Side-chain replacements in a minibinder against Gossypium V-type proton ATPase subunit G

The binder covered one face of a long helix near the C-terminus of cotton V-type proton ATPase subunit G, together with the loop that follows it. This surface was largely hydrophobic, interrupted by serines and threonines in the middle and a histidine near the end. All structures and outcomes described here were predicted by computation, and none was measured in the laboratory.

Target sequence: MDSFKGQGGIQMLLTAEQEAQHIVSSARNLKMARLKQAKEEAEKDVALFRSQMETEYQKKISESSGSSGNTVKRLEEETDKKIKALTKSTSIVSKEIIEMLMKHVTSVKI

Starting binder, 80 residues: SKIKLVKILLKLAKVAPKIIKAIQNLDADEAEKNLKEFKDLSDEFAEESDDEDADTIATIDYIYDMLSTNKDKLKEILAQ

In silico complex, binder last:
Amino acid sequence: MDSFKGQGGIQMLLTAEQEAQHIVSSARNLKMARLKQAKEEAEKDVALFRSQMETEYQKKISESSGSSGNTVKRLEEETDKKIKALTKSTSIVSKEIIEMLMKHVTSVKI
Amino acid sequence: SKIKLVKILLKLAKVAPKIIKAIQNLDADEAEKNLKEFKDLSDEFAEESDDEDADTIATIDYIYDMLSTNKDKLKEILAQ
Repeated sequence: MDSFKGQGGIQMLLTAEQEAQHIVSSARNLKMARLKQAKEEAEKDVALFRSQMETEYQKKISESSGSSGNTVKRLEEETDKKIKALTKSTSIVSKEIIEMLMKHVTSVKI
Repeated sequence: SKIKLVKILLKLAKVAPKIIKAIQNLDADEAEKNLKEFKDLSDEFAEESDDEDADTIATIDYIYDMLSTNKDKLKEILAQ
């Protein structure tokens, strides 16, 4: 009787809508927390990669500084190598980036 | 709306190659300009999205970090 009385029935529907909103909000909060954790883990991995690349770069600079008479020429050659490596790396990354984005475009259905 | 989300993703797919091209052309200013546009689109996607788009948001953030890292490498090379 309470579910189908005029004001009682409307009140039961409003209460059910509020509970549904609470469930959705709680699910959203949990999903946001999981996303934040995944983002923090990804940021940590990127920071570790940057740290390792910087360490490797400093090692290469130290190893090549033993030839004092040709230091300027060697730095110019290393700069050219870094530019070429950057160009090659960005070409590979460009292909991967487009593939990742287009995969998500096709995943947005309906 | 999902149509708007798709449009934003397509815009991101157009801007990312511009950032790469600018880096390859040793143009750090152009790379940074387009990286800011990418970030603005990423923020717009996050505002328009909901819980089911979380994986896509994480992918966009990962791509931003990769592009930003390569722009920073370019700036370091140019500064030496």

Binder helices 1 and 3 initially ran along the target from Lys82 to Val108. Among their mostly nonpolar contacts, binder Gln24 hydrogen-bonded to target Thr90, Ser91 and the Thr87 backbone, and binder Thr56 and Thr59 to target His104. Every replacement was made in the binder and judged against the incumbent, the best design up to that point.

1. Together, p.Leu9Phe, p.Gln24His and p.Asp51Glu reduced predicted binding. Binder Leu9 had rested against target His104 and Val105, binder Gln24 had supplied hydrogen bonds, and binder Asp51, in a loop, had only grazed the target. The variant could not be placed reliably. A rigid histidine may have failed to reproduce glutamine's bonds, but no replacement was isolated.

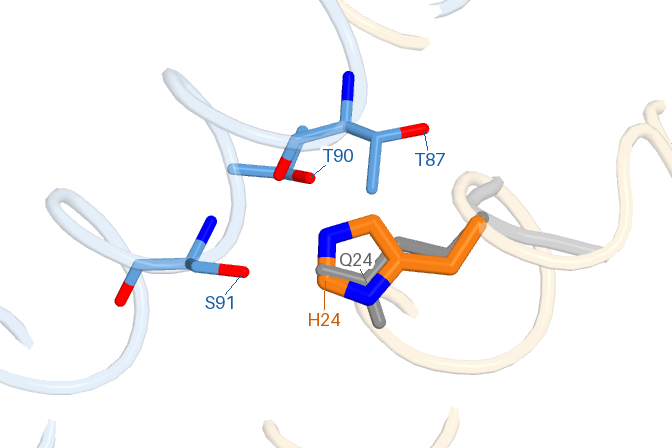
View of p.Gln24His, overlaid on the earlier pose, with the old side chain gray, the new one orange and target Thr87, Thr90 and Ser91 blue. The close-ups each come from a single predicted structure, whose polar contacts are dashed; the description keeps to bonds found in a majority of the models.

2. With p.Ile3Glu, predicted binding was essentially unchanged, and the incumbent stayed. The pose shifted, but neither side chain at this helix 1 position touched the target consistently, which probably explained why a charge was tolerated.

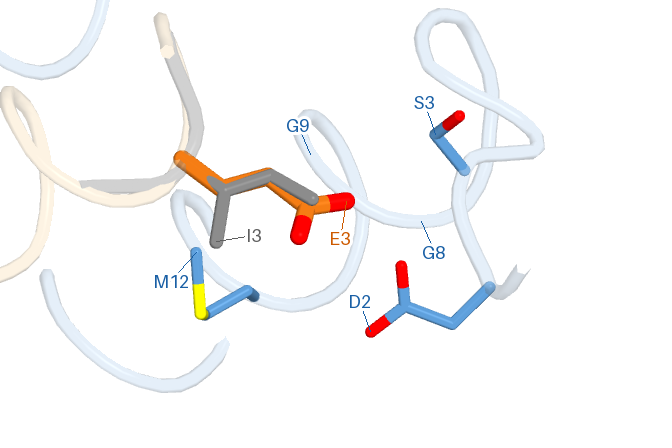
View of p.Ile3Glu near target Asp2, Ser3 and Met12, with the old binder overlaid on the new pose.

3. The p.Asn70Met variant came out behind in the prediction. Asn70, in binder helix 3, had lain against target Leu86 and Thr90, whereas methionine yielded no dependable arrangement. A polar group may have suited this hydroxyl-rich neighbourhood better.

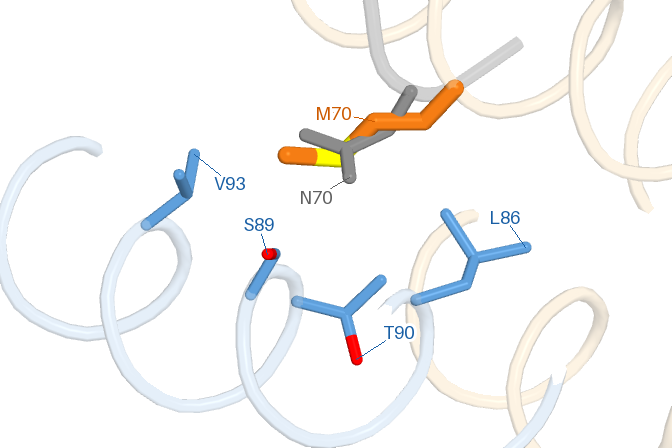
View of p.Asn70Met with target Leu86, Ser89, Thr90 and Val93.

4. Predicted binding was reduced by p.Asp50Arg. The binder's loop aspartate had made no lasting target contact, yet reversing its charge left the binding mode uncertain. The contacts did not explain this result.

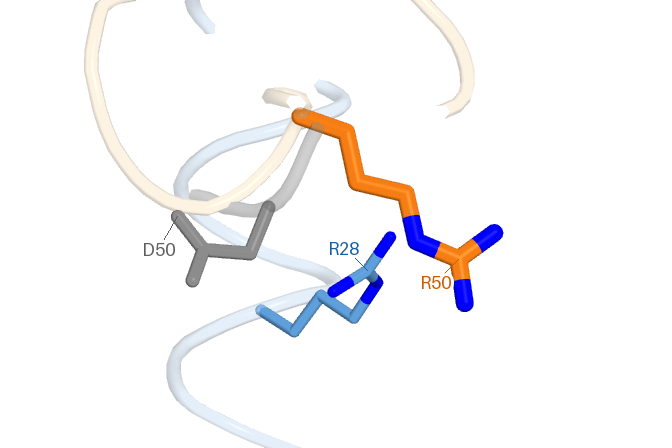
View of p.Asp50Arg near target Arg28, overlaid on the earlier pose.

5. A variant combining p.Leu10Met, p.Gln24Ala and p.Tyr62Lys was predicted to bind more weakly. Binder Leu10 had touched target Met102 and Val105, and binder Tyr62 had covered target Met100. No trustworthy pose emerged. Alanine lacked glutamine's hydrogen-bonding amide, and lysine substituted a charge for an aromatic surface, but any of the replacements could have contributed.

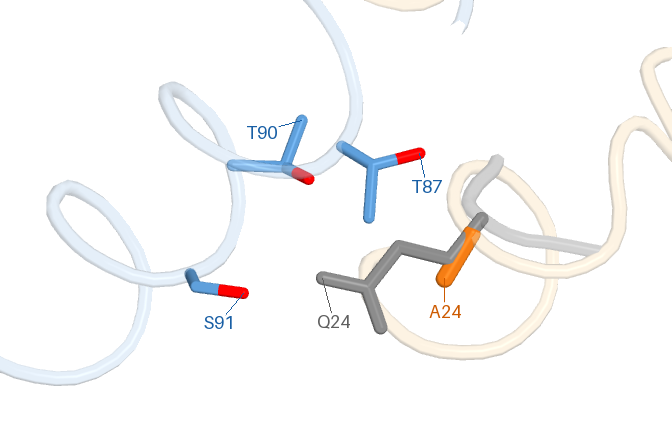
View of p.Gln24Ala with target Thr87, Thr90 and Ser91, overlaid on the earlier pose.

6. With p.Lys73Met, the design fell behind in the prediction. Lys73, in binder helix 3, had only brushed target Leu86, and the variant's position was unresolved. So marginal a contact offered little explanation, and the starting design remained the incumbent.

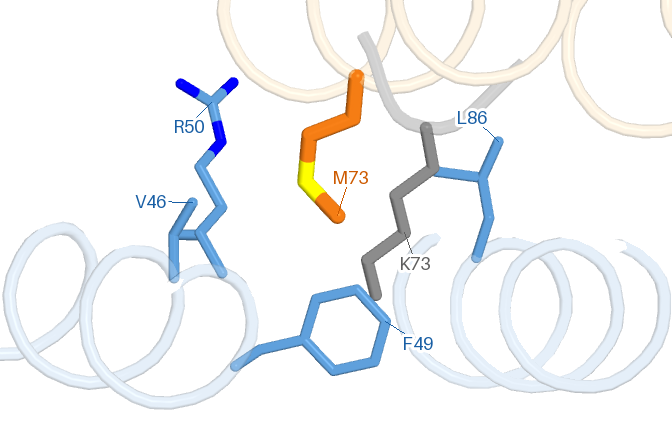
View of p.Lys73Met with target Val46, Phe49, Arg50 and Leu86.

7. The replacement p.Ala13Leu improved predicted binding and was carried forward. In binder helix 1, alanine had reached only target Leu101, while leucine also reached Ile98 and Met102. As the pose shifted, binder Leu10 left target Met102 and binder Pro17 left target Ile98. The larger side chain plausibly filled hydrophobic space that a methyl group had left open.

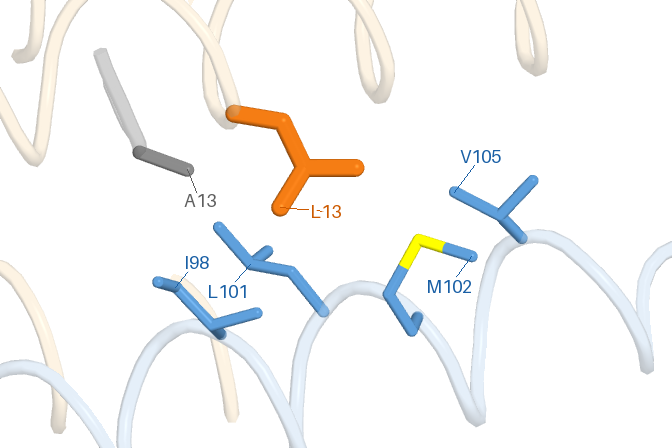
View of p.Ala13Leu with target Ile98, Leu101, Met102 and Val105.

8. The combination of p.Val6Ala, p.Leu13Val and p.Met66Leu came out behind in the prediction. In a shifted pose, binder Ala6 still touched target Val108, but binder Val13 lost target Ile98, and binder Leu66 exchanged target Ile97 for Val46. Shorter side chains may have loosened the hydrophobic packing despite new contacts elsewhere, including a salt bridge from binder Asp51 to target Lys31. Their individual effects could not be separated.

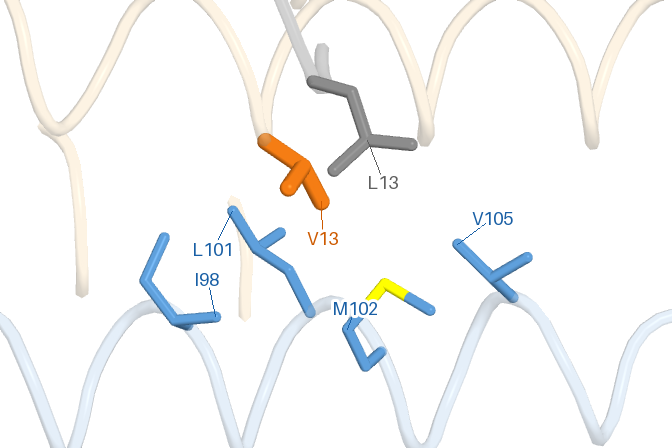
View of p.Leu13Val with target Ile98, Leu101, Met102 and Val105.

9. The p.Asn70Glu variant was predicted to bind more tightly and became the incumbent. Where asparagine had touched target Leu86 and Thr90, glutamate lay against Ser89, Thr90 and Val93. Both it and binder Lys73 now hydrogen-bonded to target Ser89. Since methionine had fared worse here, the benefit probably required a strong hydrogen-bond acceptor as well as longer reach.

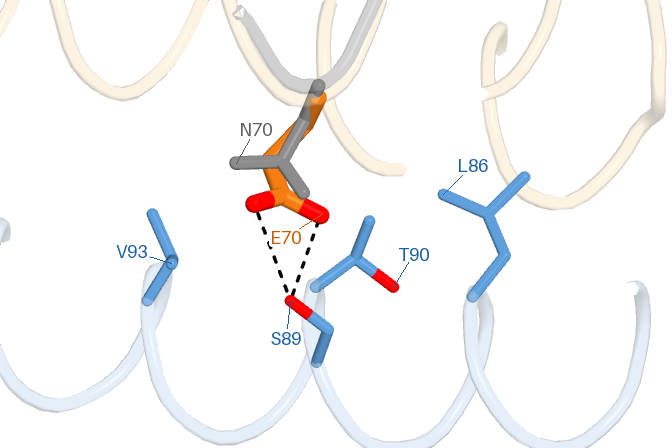
View of p.Asn70Glu with target Leu86, Ser89, Thr90 and Val93, the old binder overlaid on the new pose.

10. Predicted binding improved with p.Pro17Leu, which was retained. Proline had touched target Ala42, whereas leucine met target Val46, Phe49 and Ile98. Binder Ile3 and Val6 also gained contacts, although binder Gln24 lost its hydrogen bond to target Thr90. Leucine may have helped both by burying nonpolar surface and by restoring a backbone hydrogen-bond donor to helix 1.

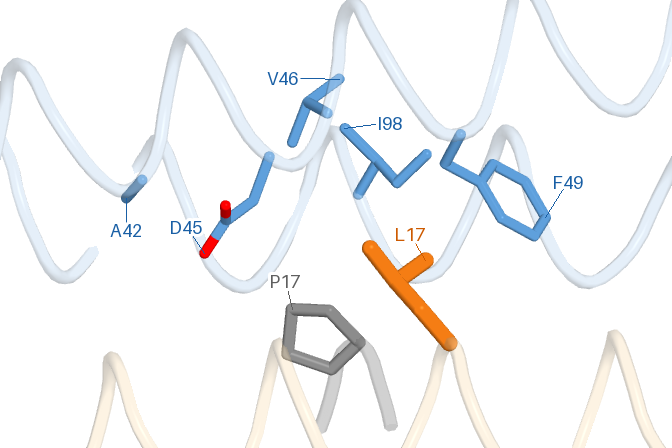
View of p.Pro17Leu with target Ala42, Val46, Phe49 and Ile98.

11. The replacement p.Ile77Gln reduced predicted binding. Isoleucine in binder helix 3 had spanned target Lys82, Ile83 and Leu86, of which glutamine kept only Lys82. Its amide was presumably a poor partner for the aliphatic side chains at this end of the site.

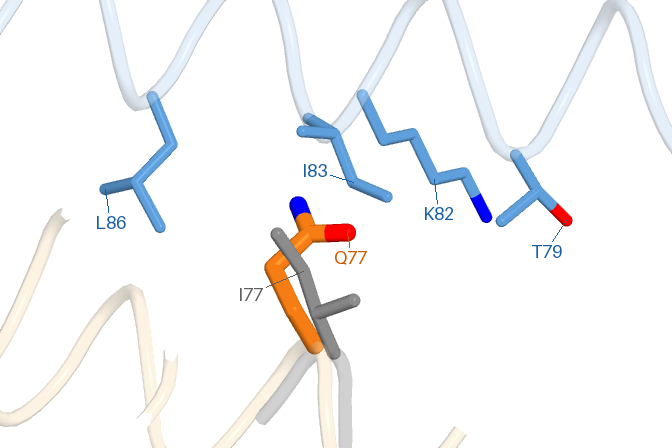
View of p.Ile77Gln with target Thr79, Lys82, Ile83 and Leu86.

12. Weaker binding was predicted for p.Ile20Tyr. In binder helix 1, tyrosine kept isoleucine's contacts with target Thr90 and Ser94 and traded Phe49 for Met53 and Ser91. Farther along, binder Leu10 lost target Ala38 and Val105, and binder Ile3 lost target Ile110. The bulky ring may have disturbed how the whole helix sat.

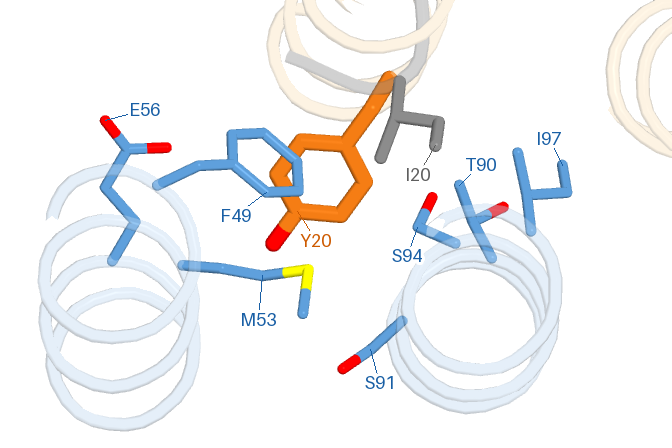
View of p.Ile20Tyr with target Phe49, Met53, Thr90, Ser91 and Ser94.

13. Together, p.Lys21Asp, p.Lys36Asp and p.Ser68Ile came out ahead in the prediction, and all were kept. None of the new residues, in binder helices 1, 2 and 3 respectively, held a persistent target contact, and the hydrogen bond from binder Lys21 to target Gln52 disappeared. Elsewhere, binder Ala16 gained target Ile97, while target Thr90 gained packing from binder Ile23 and a hydrogen bond from Gln24, losing one from Glu70. The benefit was probably indirect, perhaps through charge or helix positioning, and could not be assigned to one replacement.

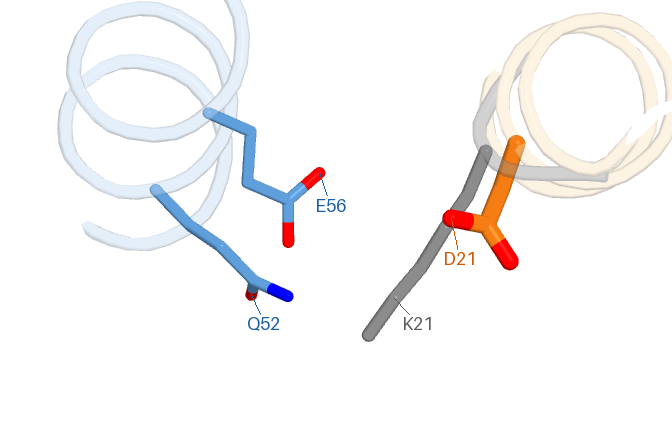
View of p.Lys21Asp with target Gln52 and Glu56.

14. With p.Ile23Gln, predicted binding was greatly reduced. Isoleucine in binder helix 1 had bridged target Leu86 and Thr90, but glutamine touched only the latter. Binder Leu13 and Ala16 also lost target Ile98 and Ile97, respectively. This suggested that nonpolar packing here helped seat the rest of the helix.

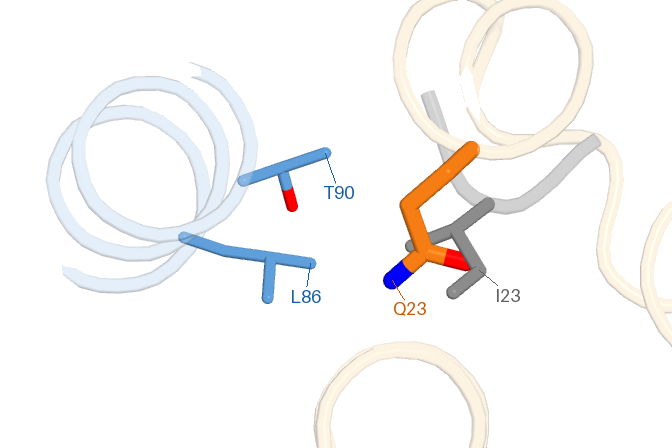
View of p.Ile23Gln with target Leu86 and Thr90.

15. The p.Ile63Val variant was about level in the prediction and was not adopted. Valine in binder helix 3 kept target Ile97 and Leu101 but released Met100, which binder Met66 picked up. That compensation may have made the shorter side chain tolerable.

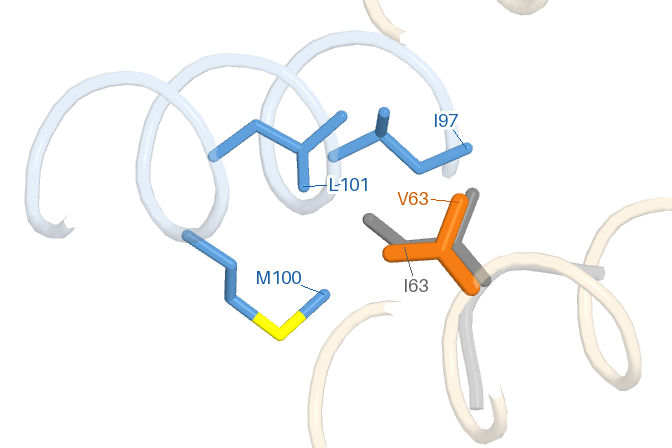
View of p.Ile63Val with target Ile97, Met100 and Leu101.

16. A variant carrying p.Lys2Phe, p.Leu17Phe and p.Thr56Arg was predicted to bind far more weakly. Binder Phe2 added target Lys31 and Leu35, and binder Phe17 added target Phe49 and Ser94 to Ile98, by then leucine's only partner. However, binder Arg56 touched target His104 without threonine's hydrogen bond, binder Gln24 lost its bond to the target Thr87 backbone, and binder Ile20 left target Thr90. These losses may have outweighed the aromatic packing, though no single replacement could be blamed.

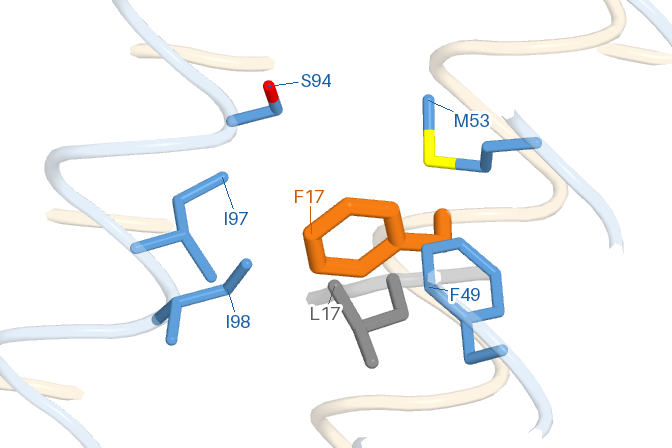
View of p.Leu17Phe with target Phe49, Ser94 and Ile98.

The best design overall came from trial 13 and carried p.Ala13Leu, p.Pro17Leu, p.Lys21Asp, p.Lys36Asp, p.Ser68Ile and p.Asn70Glu. It finished far ahead of the start in the prediction, with a confidently modelled interface.

Final binder: SKIKLVKILLKLLKVALKIIDAIQNLDADEAEKNLDEFKDLSDEFAEESDDEDADTIATIDYIYDMLITEKDKLKEILAQ

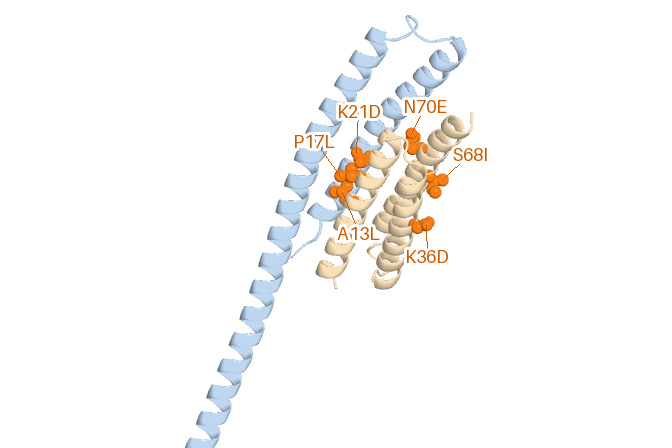
The whole final complex, with the target pale blue, the binder pale orange and side chains that differ from the start as orange spheres.

Against this target, the predictions favored aliphatic side chains on both hydrophobic stretches. Leucines at binder positions 13 and 17 served the patch formed by target Ile98, Leu101 and Met102, and isoleucines at binder positions 23 and 77 covered target Leu86. Binder position 63 accepted isoleucine or valine. The favored design also gave polar target groups hydrogen-bonding partners: binder Glu70 and Lys73 for target Ser89, binder Gln24 for target Thr87, Thr90 and Ser91, and binder Thr56 and Thr59 for target His104. In the binder, the predictions disfavored glutamine at 23 or 77, tyrosine at 20, methionine at 70 or 73, and arginine at 50. Shortening Leu13, enlarging Leu17 and replacing Gln24 or Thr56 also appeared unfavorable, but were tested only alongside other replacements.